The target was an OmpA family protein, possibly a single domain of it: MIRALLLLLAMMAPAAAQLRDFSCVGAERLEGDAVSLDFQRGADRLTPEAIAVLAPLAESGKAAPERNFCVLGFAASPEGGAQTASRLAARRARAVALQLSQLGIERDRVRAEARTRGFSTPREGRGVDRRAGARIILLPLS

The starting binder was a nanobody, numbered sequentially along its chain: QVQLVESGGGLVQAGGSLRLSCAASGSLSRIFFMGWYRQAPGKQRELVAAITSDGVIVYADSVKGRFTLSRDNAKNTVYLQMNSLKPEDTAVYYCNVYDRRPYWGQGTQVTVSS

Predicted structure:
Amino acid sequence: MIRALLLLLAMMAPAAAQLRDFSCVGAERLEGDAVSLDFQRGADRLTPEAIAVLAPLAESGKAAPERNFCVLGFAASPEGGAQTASRLAARRARAVALQLSQLGIERDRVRAEARTRGFSTPREGRGVDRRAGARIILLPLS
Amino acid sequence: QVQLVESGGGLVQAGGSLRLSCAASGSLSRIFFMGWYRQAPGKQRELVAAITSDGVIVYADSVKGRFTLSRDNAKNTVYLQMNSLKPEDTAVYYCNVYDRRPYWGQGTQVTVSS
């Protein structure tokens, strides 16, 4: 009886739910269902305005369960140099990914990535503040 | 340059109704969502209701069943019907349109007297 129960539990593991195959390479250039968020200098905590802007985006994601999210974190060099900026960018991306999970988005639909180069010009017009931000893209279907 | 024209608002007794309207115009590309946020004195700005380009509507829990958001896509206009108003609905209501960045209206005062 114990051996049969252990086999049944092993067979019930949700292996398919652990992996989704999608890429965030070049996602910072995508138009469409995307928002950009501001952070205070040196901070990785979401502002109340950032949380509010995420809510409509998360609802779109719930209405389209086949679409996945890319969360791109940014920090500028004036926020503490290249290594500190890389770590801050990563923390910002993770903070946003956690917020999306709290809003009901499945974790396997979200990739959180730092963009450590911080060299994109702020004038590219896609709503990204490379200095102090994050960009969240609900990816189109392939 | 995006322009938001807000209308509605004012003073109303508890249990009353108001209708807010916001028309977006100017250099619009693709509106991702539009709707209403509010801010009461001493509180943070909060989402009230928004509609996405896919037609998905979200409401704050505190307004569900009392407020109705609707959109006229041809006019890029969103309407907020506010029924059964309560004193705690008193706030400045801001139109919000997201098209590559957020655009905010100047705000309109809604005051609900008890």

Every structure and binding outcome described here was computed, and none was measured.

## Round 1: R30->H and P102->L

Replacing R30 in CDR1 and P102 in CDR3 gave a predicted gain. Histidine kept arginine's packing against target G32 but gave up its salt bridge to D33. Leucine just grazed target V53, where proline had made no steady contact. These contacts did not readily explain the gain, and the pair was carried forward as the new parent.

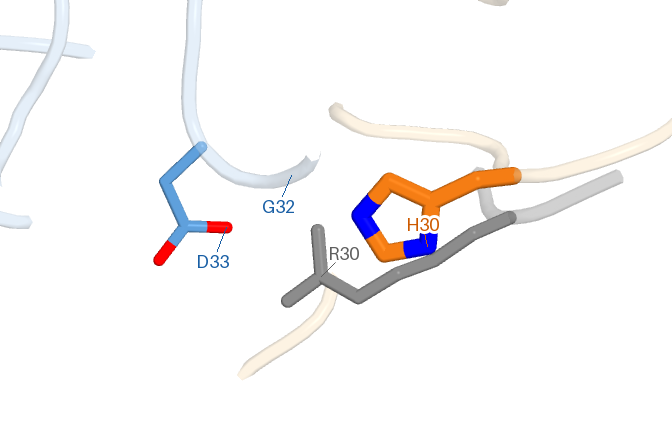
R30->H beside target G32 and D33, with the old side chain gray, the new one orange and target residues blue. Only one of the repeated predictions is pictured each time, with dashes for its possible hydrogen bonds; the text goes by what most predictions agree on, which may be fewer bonds.

## Round 2: F33->I and Y98->R

This pair was computed to be strongly unfavorable, and the parent stayed. Binder F33 in CDR1 had rested on target P56, while Y98 in CDR3 had packed against target V35 and hydrogen-bonded to the S36 backbone. The variant had no reliable pose. Putting a charge beside a nonpolar valine may have been costly.

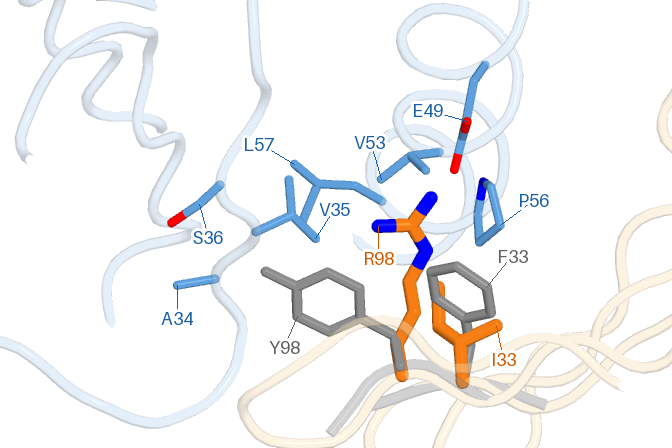
F33->I and Y98->R overlaid on the parent's pose, near target V35, S36 and P56.

## Round 3: F32->Y and F33->D

The predicted loss was large, with no dependable placement of the binder. The two CDR1 phenylalanines had covered target D33, V35, L57 and P56. Both replacements brought polar groups to this mostly nonpolar surface, and burying aspartate against proline would probably be expensive.

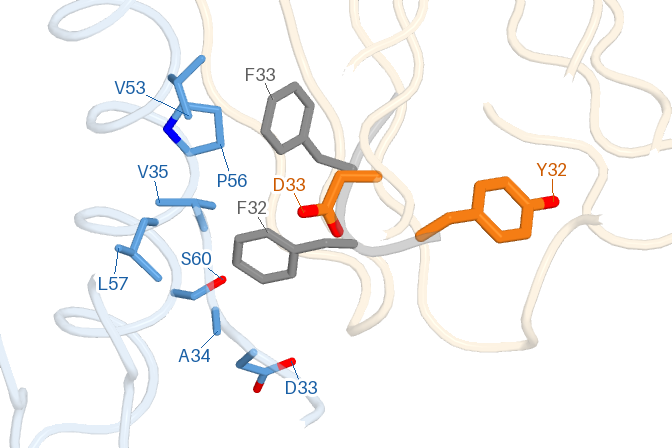
F32->Y and F33->D overlaid on the parent's pose, near target D33, V35, P56 and L57.

## Round 4: F32->N and Y98->M

The variant was predicted to bind far worse. Both lost rings had touched target V35, and without them the model found no convincing pose. Small, polar asparagine seemed a poor substitute beside target V35 and L57, though its effect could not be separated from methionine's.

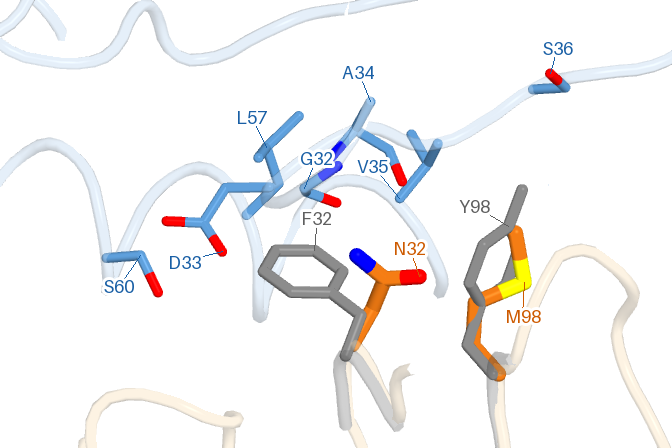
F32->N and Y98->M overlaid on the parent's pose, near target V35, S36 and L57.

## Round 5: F32->W and V58->I

Another large predicted loss followed. Binder F32 had lain against target D33, V35 and L57, and V58 in CDR2 against P56 and E59. Both replacements added bulk, so crowding was a plausible cause, but no trustworthy pose emerged to show it.

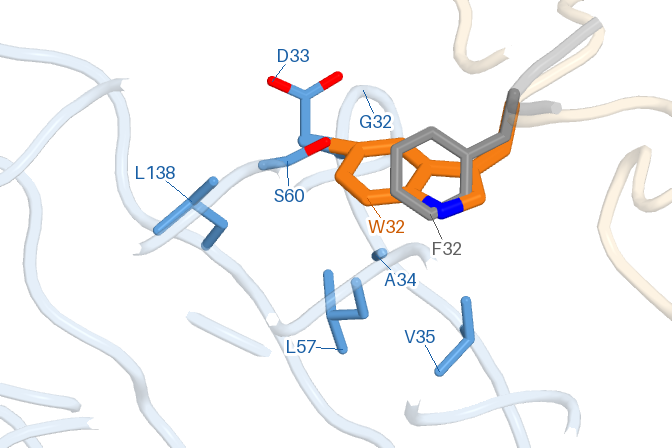
F32->W near target D33, V35 and L57.

## Round 6: F32->I and S53->K

These replacements were computed to be favorable. Isoleucine kept the packing on target D33 but lost the ring's reach to V35 and L57. In CDR2, serine had only brushed D33, whereas lysine formed a salt bridge with it. The acid thus regained a positive partner, which may have helped. Both replacements entered the parent.

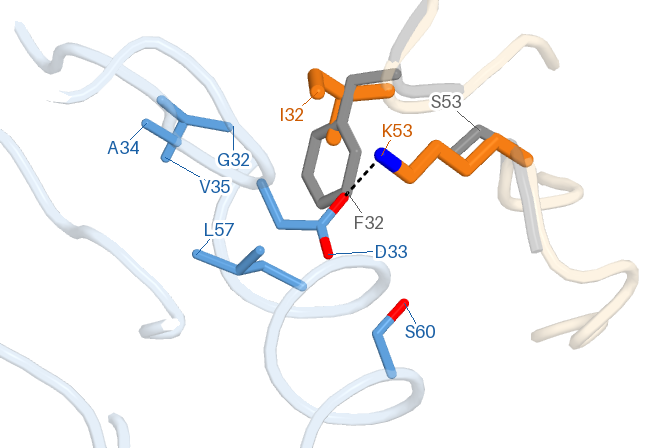
F32->I and S53->K near target D33, V35 and L57.

## Round 7: Y98->W and L102->Y

Predicted binding fell sharply, and the parent was retained. Binder Y98 had contacted target V35 and S36, and L102 by now packed on E49 and V53. The variant could not be placed with confidence, perhaps because the enlarged CDR3 side chains did not fit together against this surface.

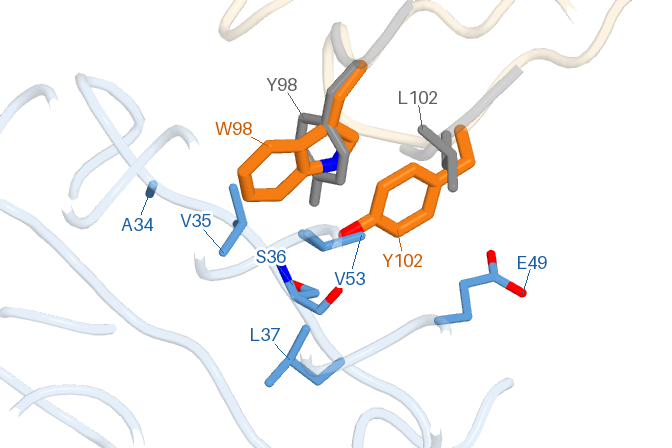
Y98->W and L102->Y overlaid on the parent's pose, near target V35, S36, E49 and V53.

## Round 8: H30->S and Y98->F

The model judged this pair strongly unfavorable. Serine lost histidine's contact with target G32. Phenylalanine, lacking the hydroxyl for a hydrogen bond to target S36, lay against I51 and L103 in a different pose. Either lost contact may have helped unseat the binder.

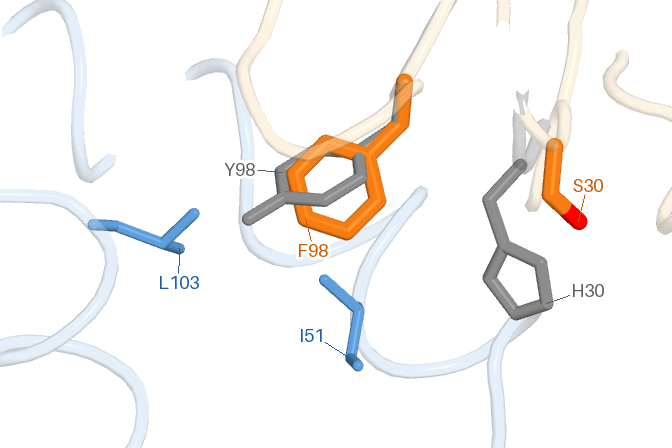
Y98->F and H30->S with target I51 and L103, the old binder overlaid on the new pose.

## Round 9: K53->F and Y98->L

Predicted binding was essentially unchanged, so the parent stayed. Phenylalanine traded the salt bridge to target D33 for packing on S60, A64, R67 and L138. Leucine lost the S36 hydrogen bond but covered target V35, P56 and L57.

The pose shifted, adding CDR1 contacts with target A34, E59 and S60, while binder F33, Y37 and Q44 left V53, A52 and P48, respectively. The gains and losses apparently balanced, suggesting that tyrosine at 98 was replaceable.

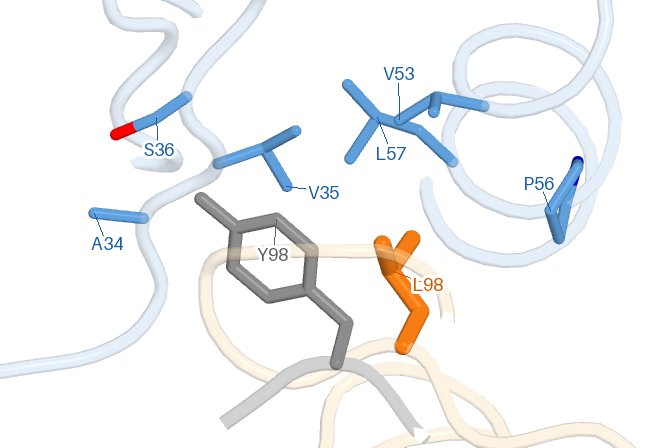
Y98->L near target V35, P56 and L57.

## Round 10: I32->L and R101->P

This variant was predicted to bind worse. Leucine packed on target D33 just as isoleucine had. Proline in CDR3 lost R101's packing on target R130, though it also removed a meeting of like charges. Binder R100 gained contact with target E31 but approached the positive R135. That repulsion, or proline's constraint on the loop, might have contributed.

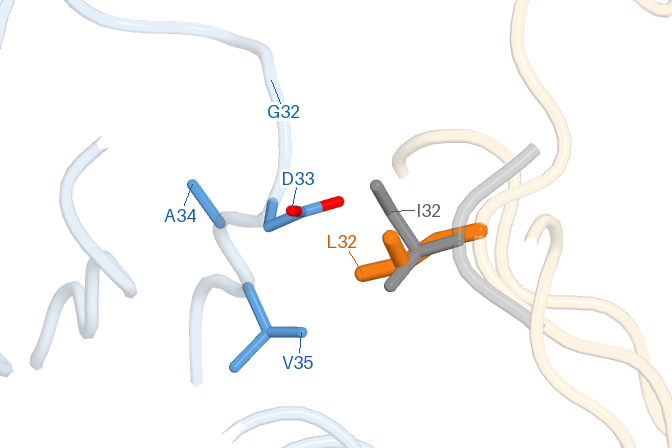
I32->L near target G32, D33, A34 and V35.

## Round 11: Y98->Q and L102->I

The outcome was a steep predicted loss, with no credible pose. The parent's contacts from these positions to target V35, S36, E49 and V53 could no longer be traced. Glutamine may have been too polar beside V35, or isoleucine's branch near the backbone may have fitted less well than leucine.

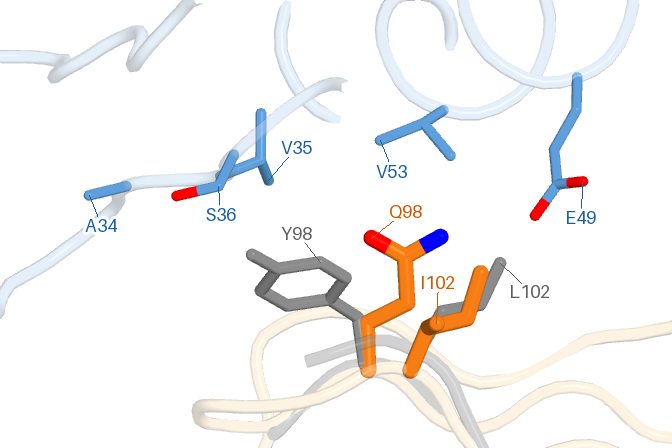
Y98->Q and L102->I overlaid on the parent's pose, near target V35, S36, E49 and V53.

## Round 12: H30->N and K53->S

These replacements were computed to be unfavorable. Asparagine exchanged packing on target G32 for hydrogen bonds to the E31 and G32 backbone, and serine reduced the D33 salt bridge to a hydrogen bond.

Binder T52, D54 and Y98 gained contacts with target S60, R67 and V53, respectively, while V58 left P56. The added polar contacts seemed insufficient compensation, perhaps because such bonds largely replace ones already made with water.

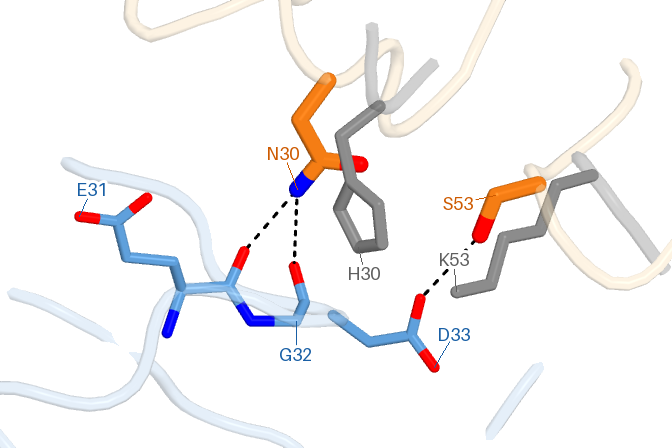
H30->N and K53->S beside target E31, G32 and D33.

## Round 13: I32->Y and R101->Y

A large predicted loss resulted. Tyrosine at 32 kept target D33, reached V35 and L57, and hydrogen-bonded to S60, so its contacts did not explain the decline. Tyrosine at 101 lost the contact with target R130. Both replacements of R101 had now fared badly, though each came alongside a change at 32.

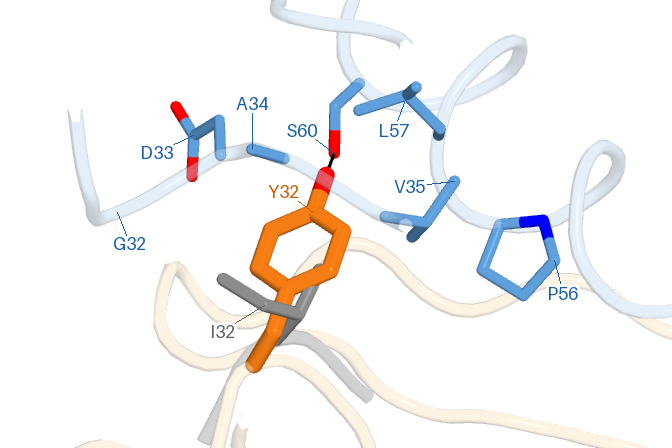
I32->Y near target D33, V35, L57 and S60.

## Round 14: T52->H and Y98->R

The binder was predicted to bind far worse and had no well-defined pose. T52 in CDR2 had packed on target P56, where histidine may have been too bulky. Arginine again displaced the tyrosine facing target V35, and a second large loss strengthened the suspicion that charge was unwelcome there.

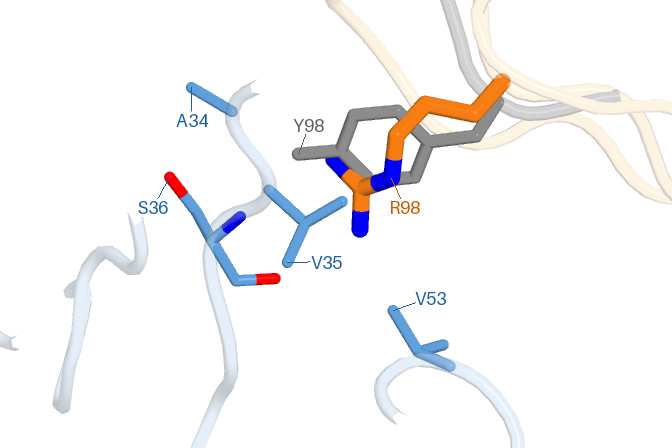
Y98->R overlaid on the parent's pose, near target V35, S36 and V53.

## Round 15: F33->V and Y98->M

This combination produced a predicted gain and became the parent. Valine kept target P56 but released V53. Methionine gave up the S36 hydrogen bond and packed across target V35, V53 and L57. As the pose shifted, binder I32 gained target A34, Y37 gained V53, T52 moved from P56 to E59, V56 left E59, and D54 moved away from the like-charged D33.

The smaller valine may have made room for flexible methionine. Since M98 had also appeared in round 4's loss, its value seemed to depend on its neighbors.

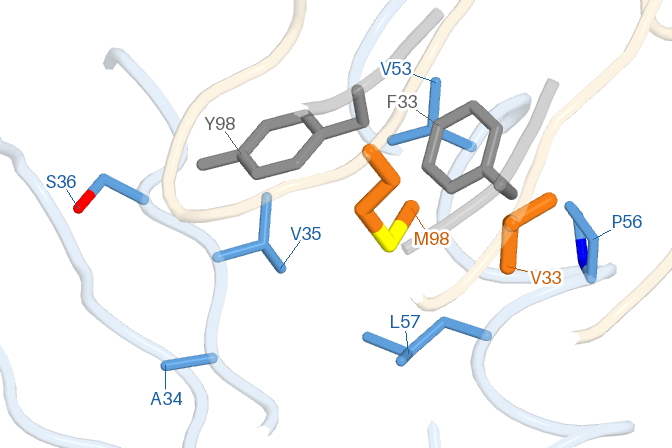
Y98->M and F33->V near target V35, V53, P56 and L57.

## The design and its target

The best design came from round 15 and combined R30->H, F32->I, F33->V, S53->K, Y98->M and P102->L. It had a confidently modelled interface and was predicted to bind far better than the start.

Its sequence was: QVQLVESGGGLVQAGGSLRLSCAASGSLSHIIVMGWYRQAPGKQRELVAAITKDGVIVYADSVKGRFTLSRDNAKNTVYLQMNSLKPEDTAVYYCNVMDRRLYWGQGTQVTVSS

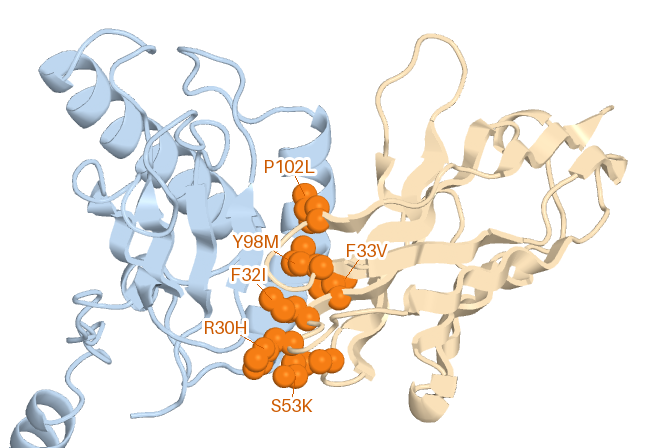
The final complex, with the target pale blue, the binder pale orange and the changed side chains as orange spheres.

The predictions favored nonpolar coverage of target V35, V53, P56 and L57, supplied by binder I32, V33, M98 and L102. They also favored lysine at binder 53 opposite target D33, and histidine at 30 against G32. Around these, unchanged framework residues Y37, Q44 and W104 held the target helix at A52, P48 and E49, CDR2 lay along P56 to A63, and R100 paired its backbone with target A34 and S36.

Because replacements always came in pairs, the preferences at single positions remained inferences. The predictions argued against charged or amide side chains at 98, aspartate at 33, asparagine, tyrosine or tryptophan at 32, added bulk at 52, 58 or 102, and replacing R101. Nonpolar character alone was not enough, since L32, I33, F98 and I102 all appeared in predicted losses. What the predictions favored was a set of moderately sized nonpolar side chains that fitted together, with a positive partner for target D33 at the edge.